# Changing a nanobody against AtuR

The target is AtuR, a MerR family transcriptional regulator of citronellol degradation from Maricaulaceae.

Target sequence: MAQTSARTKAGEASETLYGIADLAAHFDISQRTIRFYEDKGLISPKRVGTQRIYTETDRQRLSLILRAKAIGSKLSEIRTFLELFGREGEGRERQLRYVIERTGEKIAELEDKRRQIDETLDELRIIHEGSKERLRKLKG

Starting nanobody, numbered sequentially along the chain: QVQLQESGGGLVQAGGSLRLSCAASGSISRFSDMGWYRQAPGKQREFVAISRIRGIGYAGSVKGRFTISRDNAKNTVYLQMNSLEPEDTAVYYCNVLEGMIDYWGQGTQVTVSA

Computed backbone of the complex, before any changes:
């Protein structure tokens, strides 16, 4: 019952299609940014006349692209992740080994940056409190 | 492996408000995208609002009237719908994108009467 109803209704009208403005709003990014990733071959809208129509797959890929970009991945690394994502069969072990290696390297890099940020914050807090103390002494 | 349960739909007069909830169970990370889509009879399903770890998005037709929020501790996403119009009448679907796998709820009916 539910399977039959979902299959009939969902299959007929379940696909979500995006124009460039809706996709941009979805991710709170500029339309230019979407076109940039299209130009780089990372998302591939369908063409209907003069319009670009983005699909669920394009939304999924863009979500992954933006997440990877936010953690500092290069465009080439993002392309590799997208090409390896969803692979099956004989290539799966190679995909997993690549992902483990690359994420491990990125984790170590980010942990290092976090430590540096923490050290800077500690120094700033000391300077801030020390400056307040010196100002108090000057006024008193 | 991810199950979604929407609630909060119903009948409301134009100008009124409703709050939708969607609780997700199963293997879902706090980095998933969680959001709302809607489908009116005879129309394609359309984007409404999305909550991502790094930001929130709204369709132009609902911006300023609808507010999405998320409670990661409960794996629940909410849609506060204010200033409802008859054109907002639709089945509202919860969506979770975990990695590149979409999960969809069964939907909850929202009907806005004139």
């Amino acid at each position: 019952m539910a399977q039959t109803s979902a299959r009939t209704k969902a299959g007929e009208a379940s696909e979500t299609l995006y124009g460039i403005a809706d996709l941009a709003a979805h991710f709170d990014i500029s339309q230019r940014t979407i076109r940039f990733y299209e130009d780089k071959g990372l998302i591939s809208p369908k063409r209907v006349g003069t319009q670009r129509i983005y699909t669920e797959t394009d939304r999924q890929r863009l979500s992954l692209i933006l997440r990877a970009k936010a953690i500092g991945s290069k465009l080439s690394e993002i392309r590799t992740f997208l090409e390896l994502f969803g692979r099956e069969g004989e290539g799966r072990e190679r995909q997993l080994r690549y992902v483990i290696e690359r994420t491990g390297e990125k984790i170590a890099e980010l942990e290092d940056k976090r430590r540096q940020i923490d050290e800077t914050l500690d120094e700033l807090r000391i300077i801030h409190e020390g400056s307040k103390e010196r100002l108090r002494k000057l006024k008193g | 492996q991810v199950q979604l349960q929407e609630s909060g739909g119903g009948l409301v007069q134009a100008g009124g408000s409703l709050r939708l909830s969607c609780a997700a169970s199963g293997s879902i990370s706090r980095f998933s995208d969680m959001g709302w889509y809607r489908q009116a009879p005879g129309k394609q399903r359309e984007f409404v609002a999305i909550s991502r770890i790094r930001g929130i998005g709204y369709a132009g037709s609902v911006k300023g009237r609808f507010t999405i929020s998320r409670d990661n501790a409960k794996n629940t996403v909410y849609l506060q719908m204010n200033s409802l119009e008859p054109e907002d009448t639709a089945v509202y679907y919860c969506n979770v994108l975990e990695g590149m796998i979409d999960y969809w709820g069964q939907g909850t009916q929202v009907t806005v009467s004139a």

All structures and binding effects here are predicted by computation, and none has been measured.

1. The binder changes F31I in CDR1 and M100F and D102N in CDR3 leave predicted binding about the same. Phe100 reaches more of the target's hydrophobic surface than methionine, adding Phe81 and Val99. However, Ile31 loses a backbone hydrogen bond to target Arg67, Asn102 trades a salt bridge with target Arg59 for a hydrogen bond, and the pose shifts. Gains and losses may cancel. The starting design remains the running best.

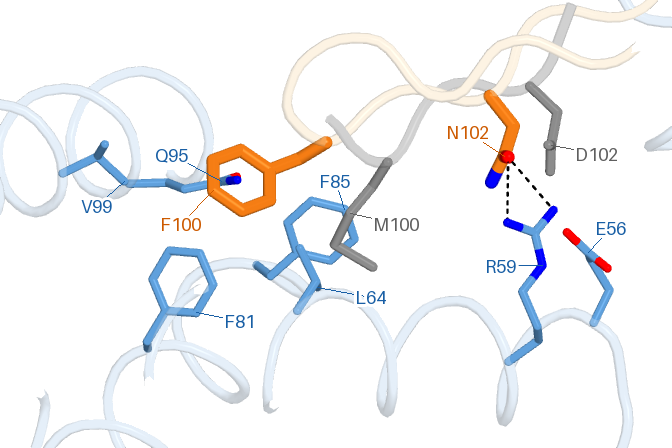
M100F and D102N near target Glu56, Arg59, Leu64, Phe81 and Phe85, with old side chains gray, new ones orange and target residues blue. Dashes in these pictures mark polar contacts in a single prediction; the text follows the consensus of the predictions, so the two can differ.

2. Y58A in CDR2 with N95I in CDR3 is predicted to impair binding greatly. The original residues only graze target Ala25 and Arg59, respectively, and the variant has no reliable pose. Such light contacts do not explain the loss. Neither change is kept.

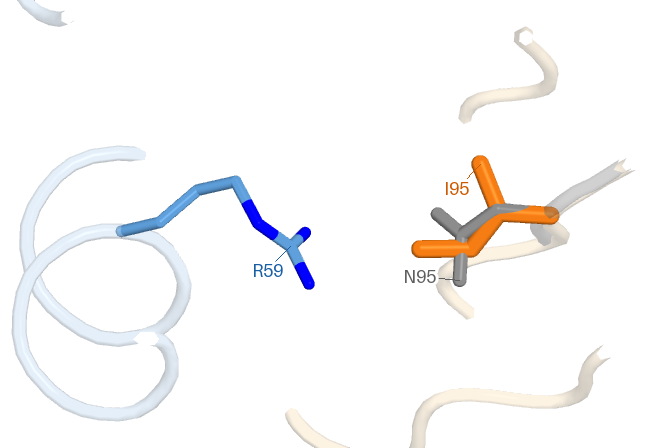
N95I beside target Arg59, overlaid on the earlier pose.

3. R52W, I56E and Y58F, all in CDR2, are predicted to impair binding severely and are dropped. Binder Arg52 hydrogen-bonds to the target backbone at His26 and Phe27, whereas Ile56 and Tyr58 make little contact. No dependable pose emerges, plausibly because tryptophan cannot reproduce arginine's spread of hydrogen-bond donors.

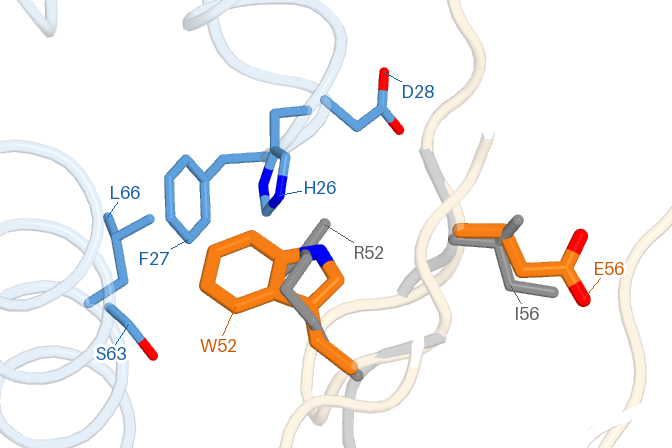
R52W and I56E near target His26, Phe27 and Asp28, overlaid on the earlier pose.

4. With G57P and Y58D in CDR2, the prediction is impaired binding. Both original residues brush target Ala25, and Gly57 also brushes His26. Proline restricts the backbone and aspartate replaces a ring with a charge, so either might unsettle the loop, though the variant's pose is uncertain. The running best stands.

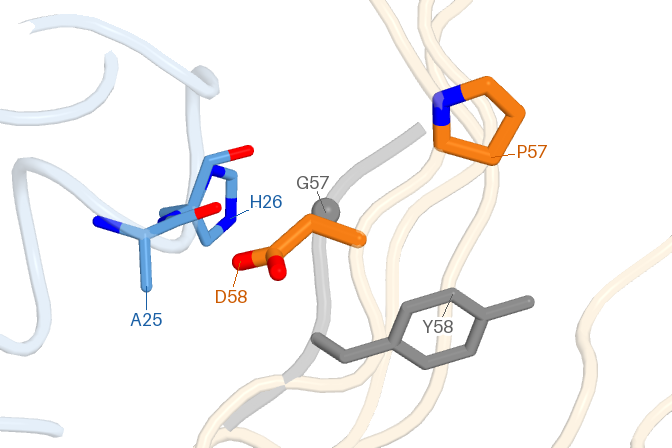
G57P and Y58D near target Ala25 and His26, overlaid on the earlier pose.

5. The CDR2 pair I50H and G57N is expected to impair binding sharply. Binder Ile50 rests against target His26, with Gly57 close by. Larger, more polar groups may fit poorly against this helix, but there is no trustworthy pose to confirm it. Both are discarded.

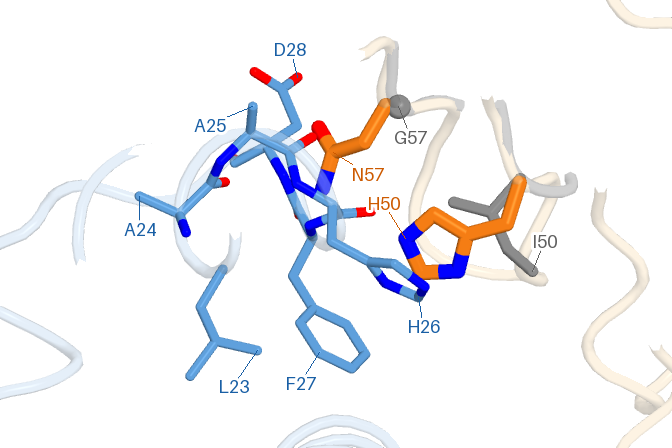
I50H and G57N near target Ala25, His26 and Phe27, overlaid on the earlier pose.

6. D33Y in CDR1 with D102N in CDR3 is predicted to improve binding. Asp33 had a salt bridge with target Arg67 and a hydrogen bond to Ser63; Tyr33 instead lies against the target's His26 and Phe27 rings. Asn102 hydrogen-bonds to target Glu56 and Arg59, whereas aspartate had placed a like charge beside Glu56. As the pose shifts, binder Arg52 moves one backbone bond from target Phe27 to Ala25 and gains contact with Asp28. Aromatic packing and relief of repulsion may both help. This variant becomes the running best.

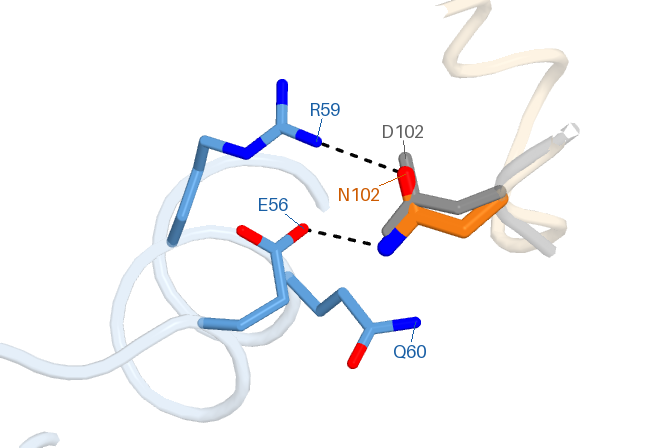
D102N with target Glu56, Arg59 and Gln60.

7. Combining R52S in CDR2 with N102F in CDR3 is predicted to impair binding heavily, and neither carries forward. Serine is probably too short for Arg52's bonds to the target backbone, and a phenyl ring cannot replace Asn102's bonds to target Glu56 and Arg59. The variant finds no convincing pose.

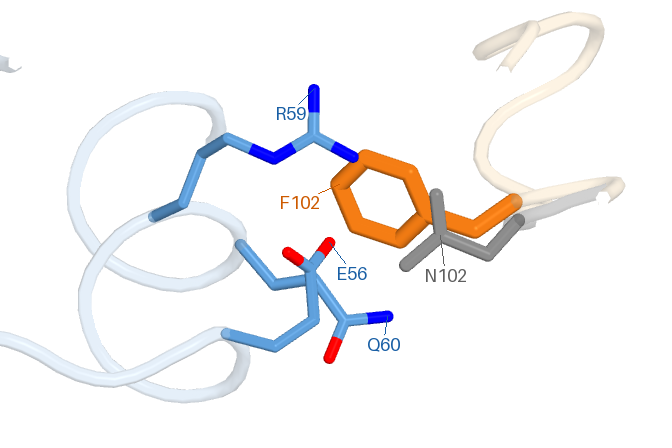
N102F near target Glu56, Arg59 and Gln60, overlaid on the earlier pose.

8. For Y33T in CDR1 and M100S in CDR3, predicted binding is greatly impaired. Tyr33 covers target His26 and Phe27, while Met100 lies against target Leu64 and Phe85. Small polar side chains probably leave both surfaces poorly covered, although the new pose is unreliable. The running best is unchanged.

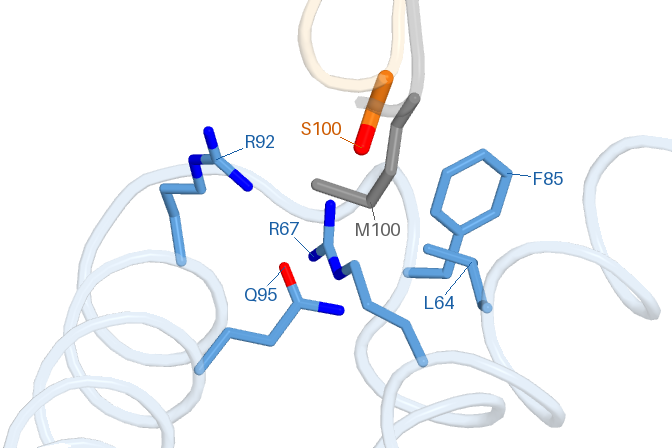
M100S near target Leu64, Arg67 and Phe85, overlaid on the earlier pose.

9. R52Y and G57A in CDR2 are predicted to impair binding by a wide margin and are set aside. Tyrosine lacks the flexible, charged tip with which Arg52 bonds to target Ala25 and His26. Alanine adds a methyl group where Gly57 skims Ala25. With no secure pose, either could be responsible.

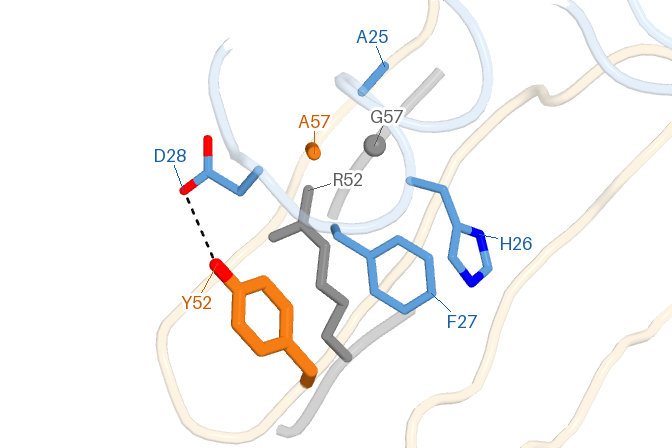
R52Y and G57A with target Ala25, His26, Phe27 and Asp28.

10. I50N in CDR2, with N95Q and N102Y in CDR3, is expected to impair binding severely. Ile50 loses its nonpolar character beside target His26, and both asparagines that hydrogen-bond to target Arg59 become longer residues. That polar network may depend on short side chains, but the pose is too uncertain to tell. None is retained.

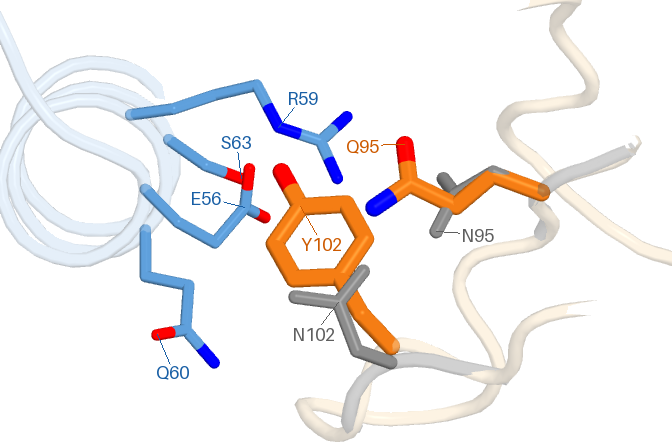
N95Q and N102Y near target Glu56, Arg59 and Gln60, overlaid on the earlier pose.

11. Three CDR2 changes, R52Q, G57P and A59S, are predicted to impair binding greatly. Glutamine can donate hydrogen bonds but lacks Arg52's reach and its positive charge near target Asp28. Gly57 and Ala59 only skim target Ala25 and Asp22, respectively. No clear pose results, and the running best stays.

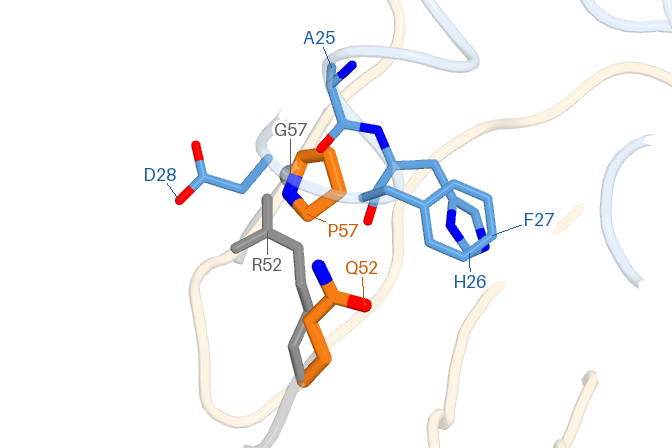
R52Q and G57P near target Ala25, His26 and Asp28, overlaid on the earlier pose.

12. With R52V and A59E in CDR2 and M100F in CDR3, binding is predicted to be heavily impaired, with no settled pose. Valine's side chain cannot hydrogen-bond, and Glu59 may bring a like charge near target Asp22. Phe100 was accommodated in variant 1, so the CDR2 changes are the likelier causes. All are dropped.

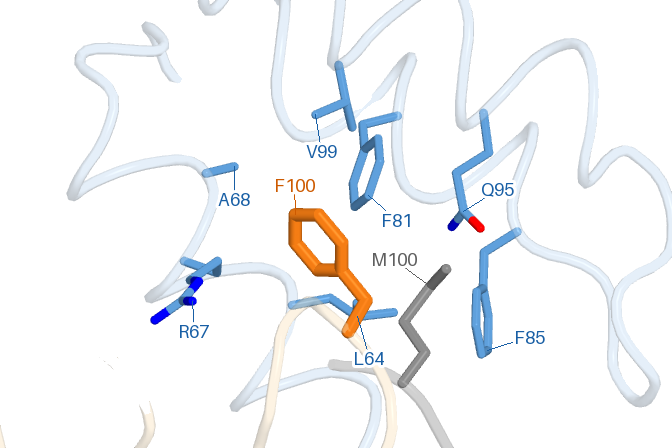
M100F with target Leu64, Phe81, Phe85 and Val99.

13. Y33D in CDR1 with M100L in CDR3 is predicted to impair binding. Leu100 preserves methionine's contacts with target Gln60, Leu64 and Phe85. Asp33 recovers the salt bridge with target Arg67 but gives up the packing on His26 and Phe27, and binder Arg52 loses target Ala25 and Asp28. This suggests that the ring is worth more than the charge pair. Neither change is kept.

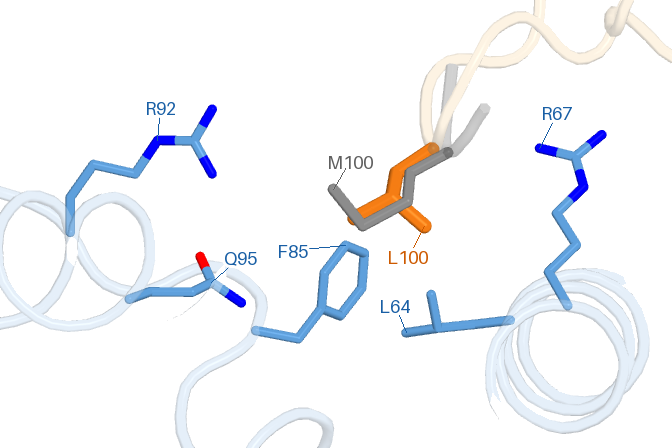
M100L with target Leu64, Arg67 and Phe85.

14. R52G in CDR2 and L97G in CDR3 bring a large predicted impairment of binding and are discarded. They remove the side chains that hold the target's Ala25 to Asp28 stretch and lean on its Arg59. Glycine may also loosen both loops, and no reliable pose remains.

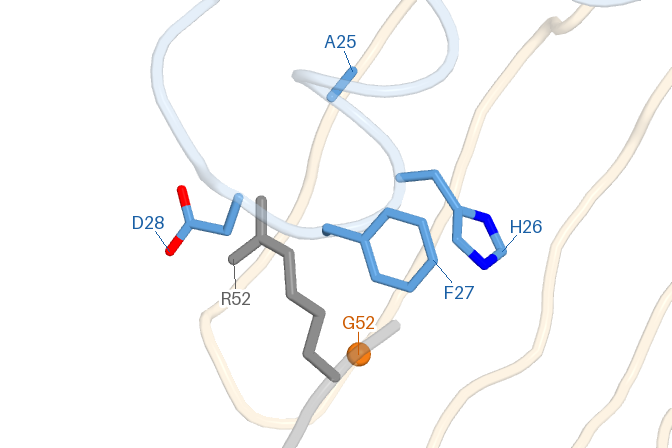
R52G with target Ala25, His26, Phe27 and Asp28.

15. I50V in CDR2 with G99L in CDR3 is predicted to improve binding. Val50 maintains isoleucine's contact with target His26. Where Gly99 hardly met the target, Leu99 lies against Arg67 and forms a backbone hydrogen bond to Ser63. Binder Phe31 also regains its backbone bond to Arg67. Leucine probably covers the nonpolar stem of that arginine, though its effect is not tested alone. Both changes join the running best.

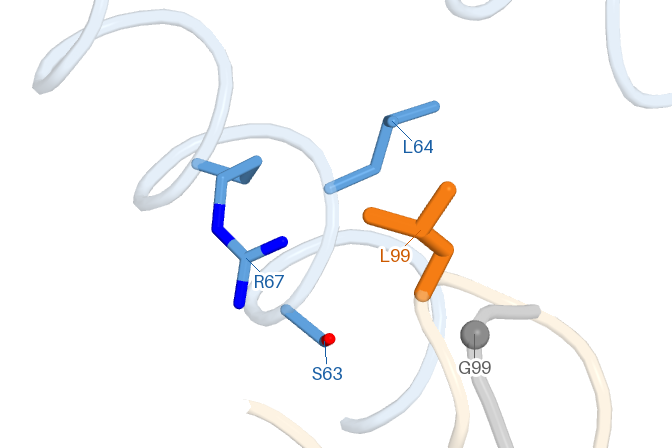
G99L with target Ser63, Leu64 and Arg67.

16. For F31I and S32A in CDR1 with I101D in CDR3, the prediction is improved binding. Ile31 keeps the backbone bond to target Arg67 and adds packing against it, while Ala32 comes into light contact. Asp101 forms a salt bridge with target Arg92, where isoleucine had no steady partner, and binder Met100 gains contacts with target Arg92, Gln95 and Leu96. These gains apparently outweigh losses elsewhere, including a salt bridge from binder Arg52 to target Asp28. All three enter the running best.

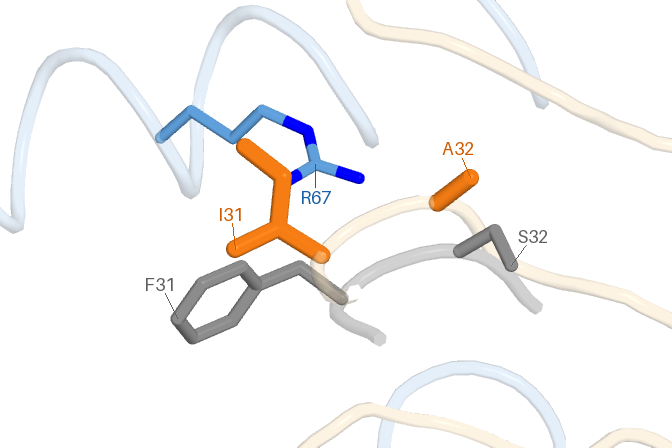
F31I and S32A beside target Arg67.

17. I31N in CDR1 and N95Q in CDR3 are predicted to impair binding sharply. Asn31 retains the backbone bond to target Arg67 but loses the packing. Gln95, one methylene longer than asparagine, loses the hydrogen bond to target Arg59. Nonpolar character at the first position and length at the second may both matter. The running best holds.

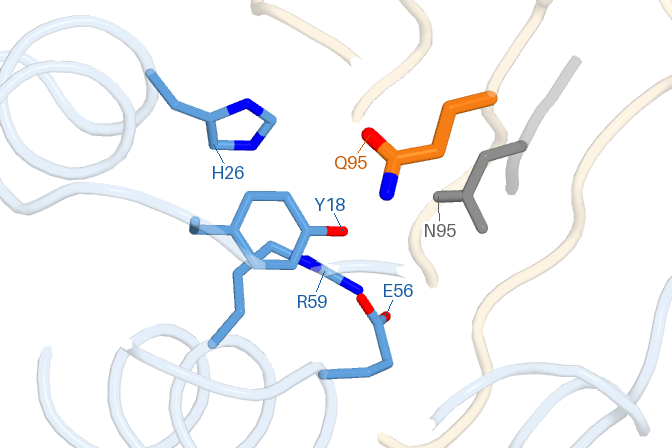
N95Q with target Tyr18, His26, Glu56 and Arg59.

18. A32S and Y33D in CDR1 are expected to impair binding and are not carried forward. Ser32 has no steady target contact. Asp33 bonds to target Ser63 and Arg67 but loses tyrosine's packing against His26, Phe27 and Arg67, and binder Ile31 no longer rests on Arg67. As in variant 13, the salt bridge seems an inadequate substitute for the ring.

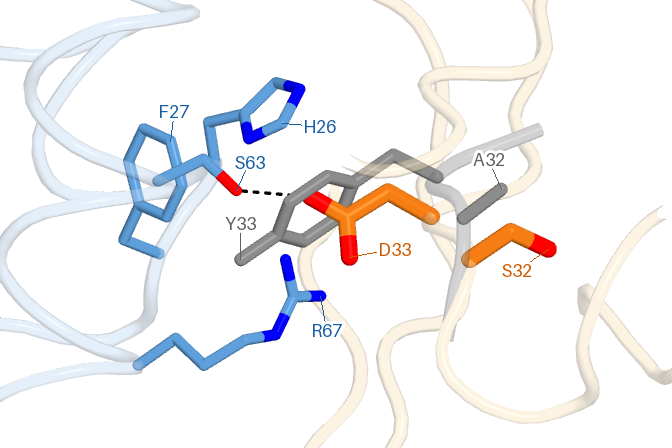
A32S and Y33D with target His26, Phe27, Ser63 and Arg67.

The best design overall is variant 16, carrying F31I, S32A, D33Y, I50V, G99L, I101D and D102N. It is predicted to bind far better than the start, and its interface is modelled with confidence.

Final sequence: QVQLQESGGGLVQAGGSLRLSCAASGSISRIAYMGWYRQAPGKQREFVAVSRIRGIGYAGSVKGRFTISRDNAKNTVYLQMNSLEPEDTAVYYCNVLELMDNYWGQGTQVTVSA

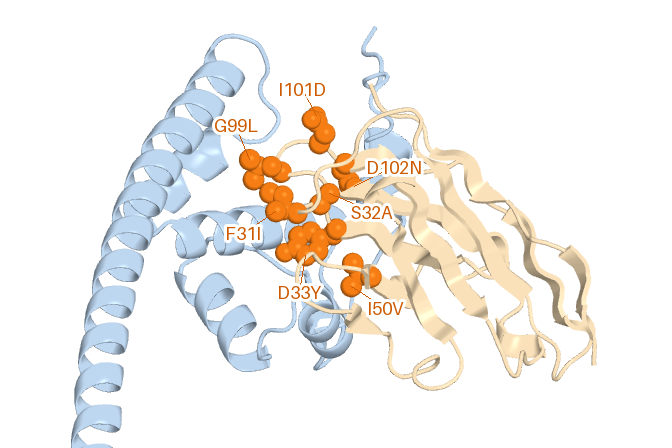
The whole final complex, with the target pale blue, the binder pale orange and side chains that differ from the start as orange spheres.

Because the changes come in groups, what this target wants at any one position is an inference. Around target His26 and Phe27, the predictions favor an aromatic binder residue at 33, a branched nonpolar one at 50 and arginine at 52 to reach the target backbone. Against target Arg67, they favor aliphatic side chains at 31 and 99. Binder position 100 suits a sizeable hydrophobic residue such as methionine, with aspartate at 101 pairing with target Arg92. Short, neutral asparagines at 95 and 102 suit target Arg59, with Asn102 also reaching Glu56 and Leu97 packing alongside. The binder's unchanged framework residues Tyr37, Gln44, Arg45 and Phe47 hold the target's Thr16 to Tyr18 loop.

The predictions disfavor replacing binder Arg52, Gly57 or Tyr58, lengthening Asn95 and placing a ring at 102. They also disfavor polar residues at 31, 50 or 100, and giving up Tyr33 for a salt bridge.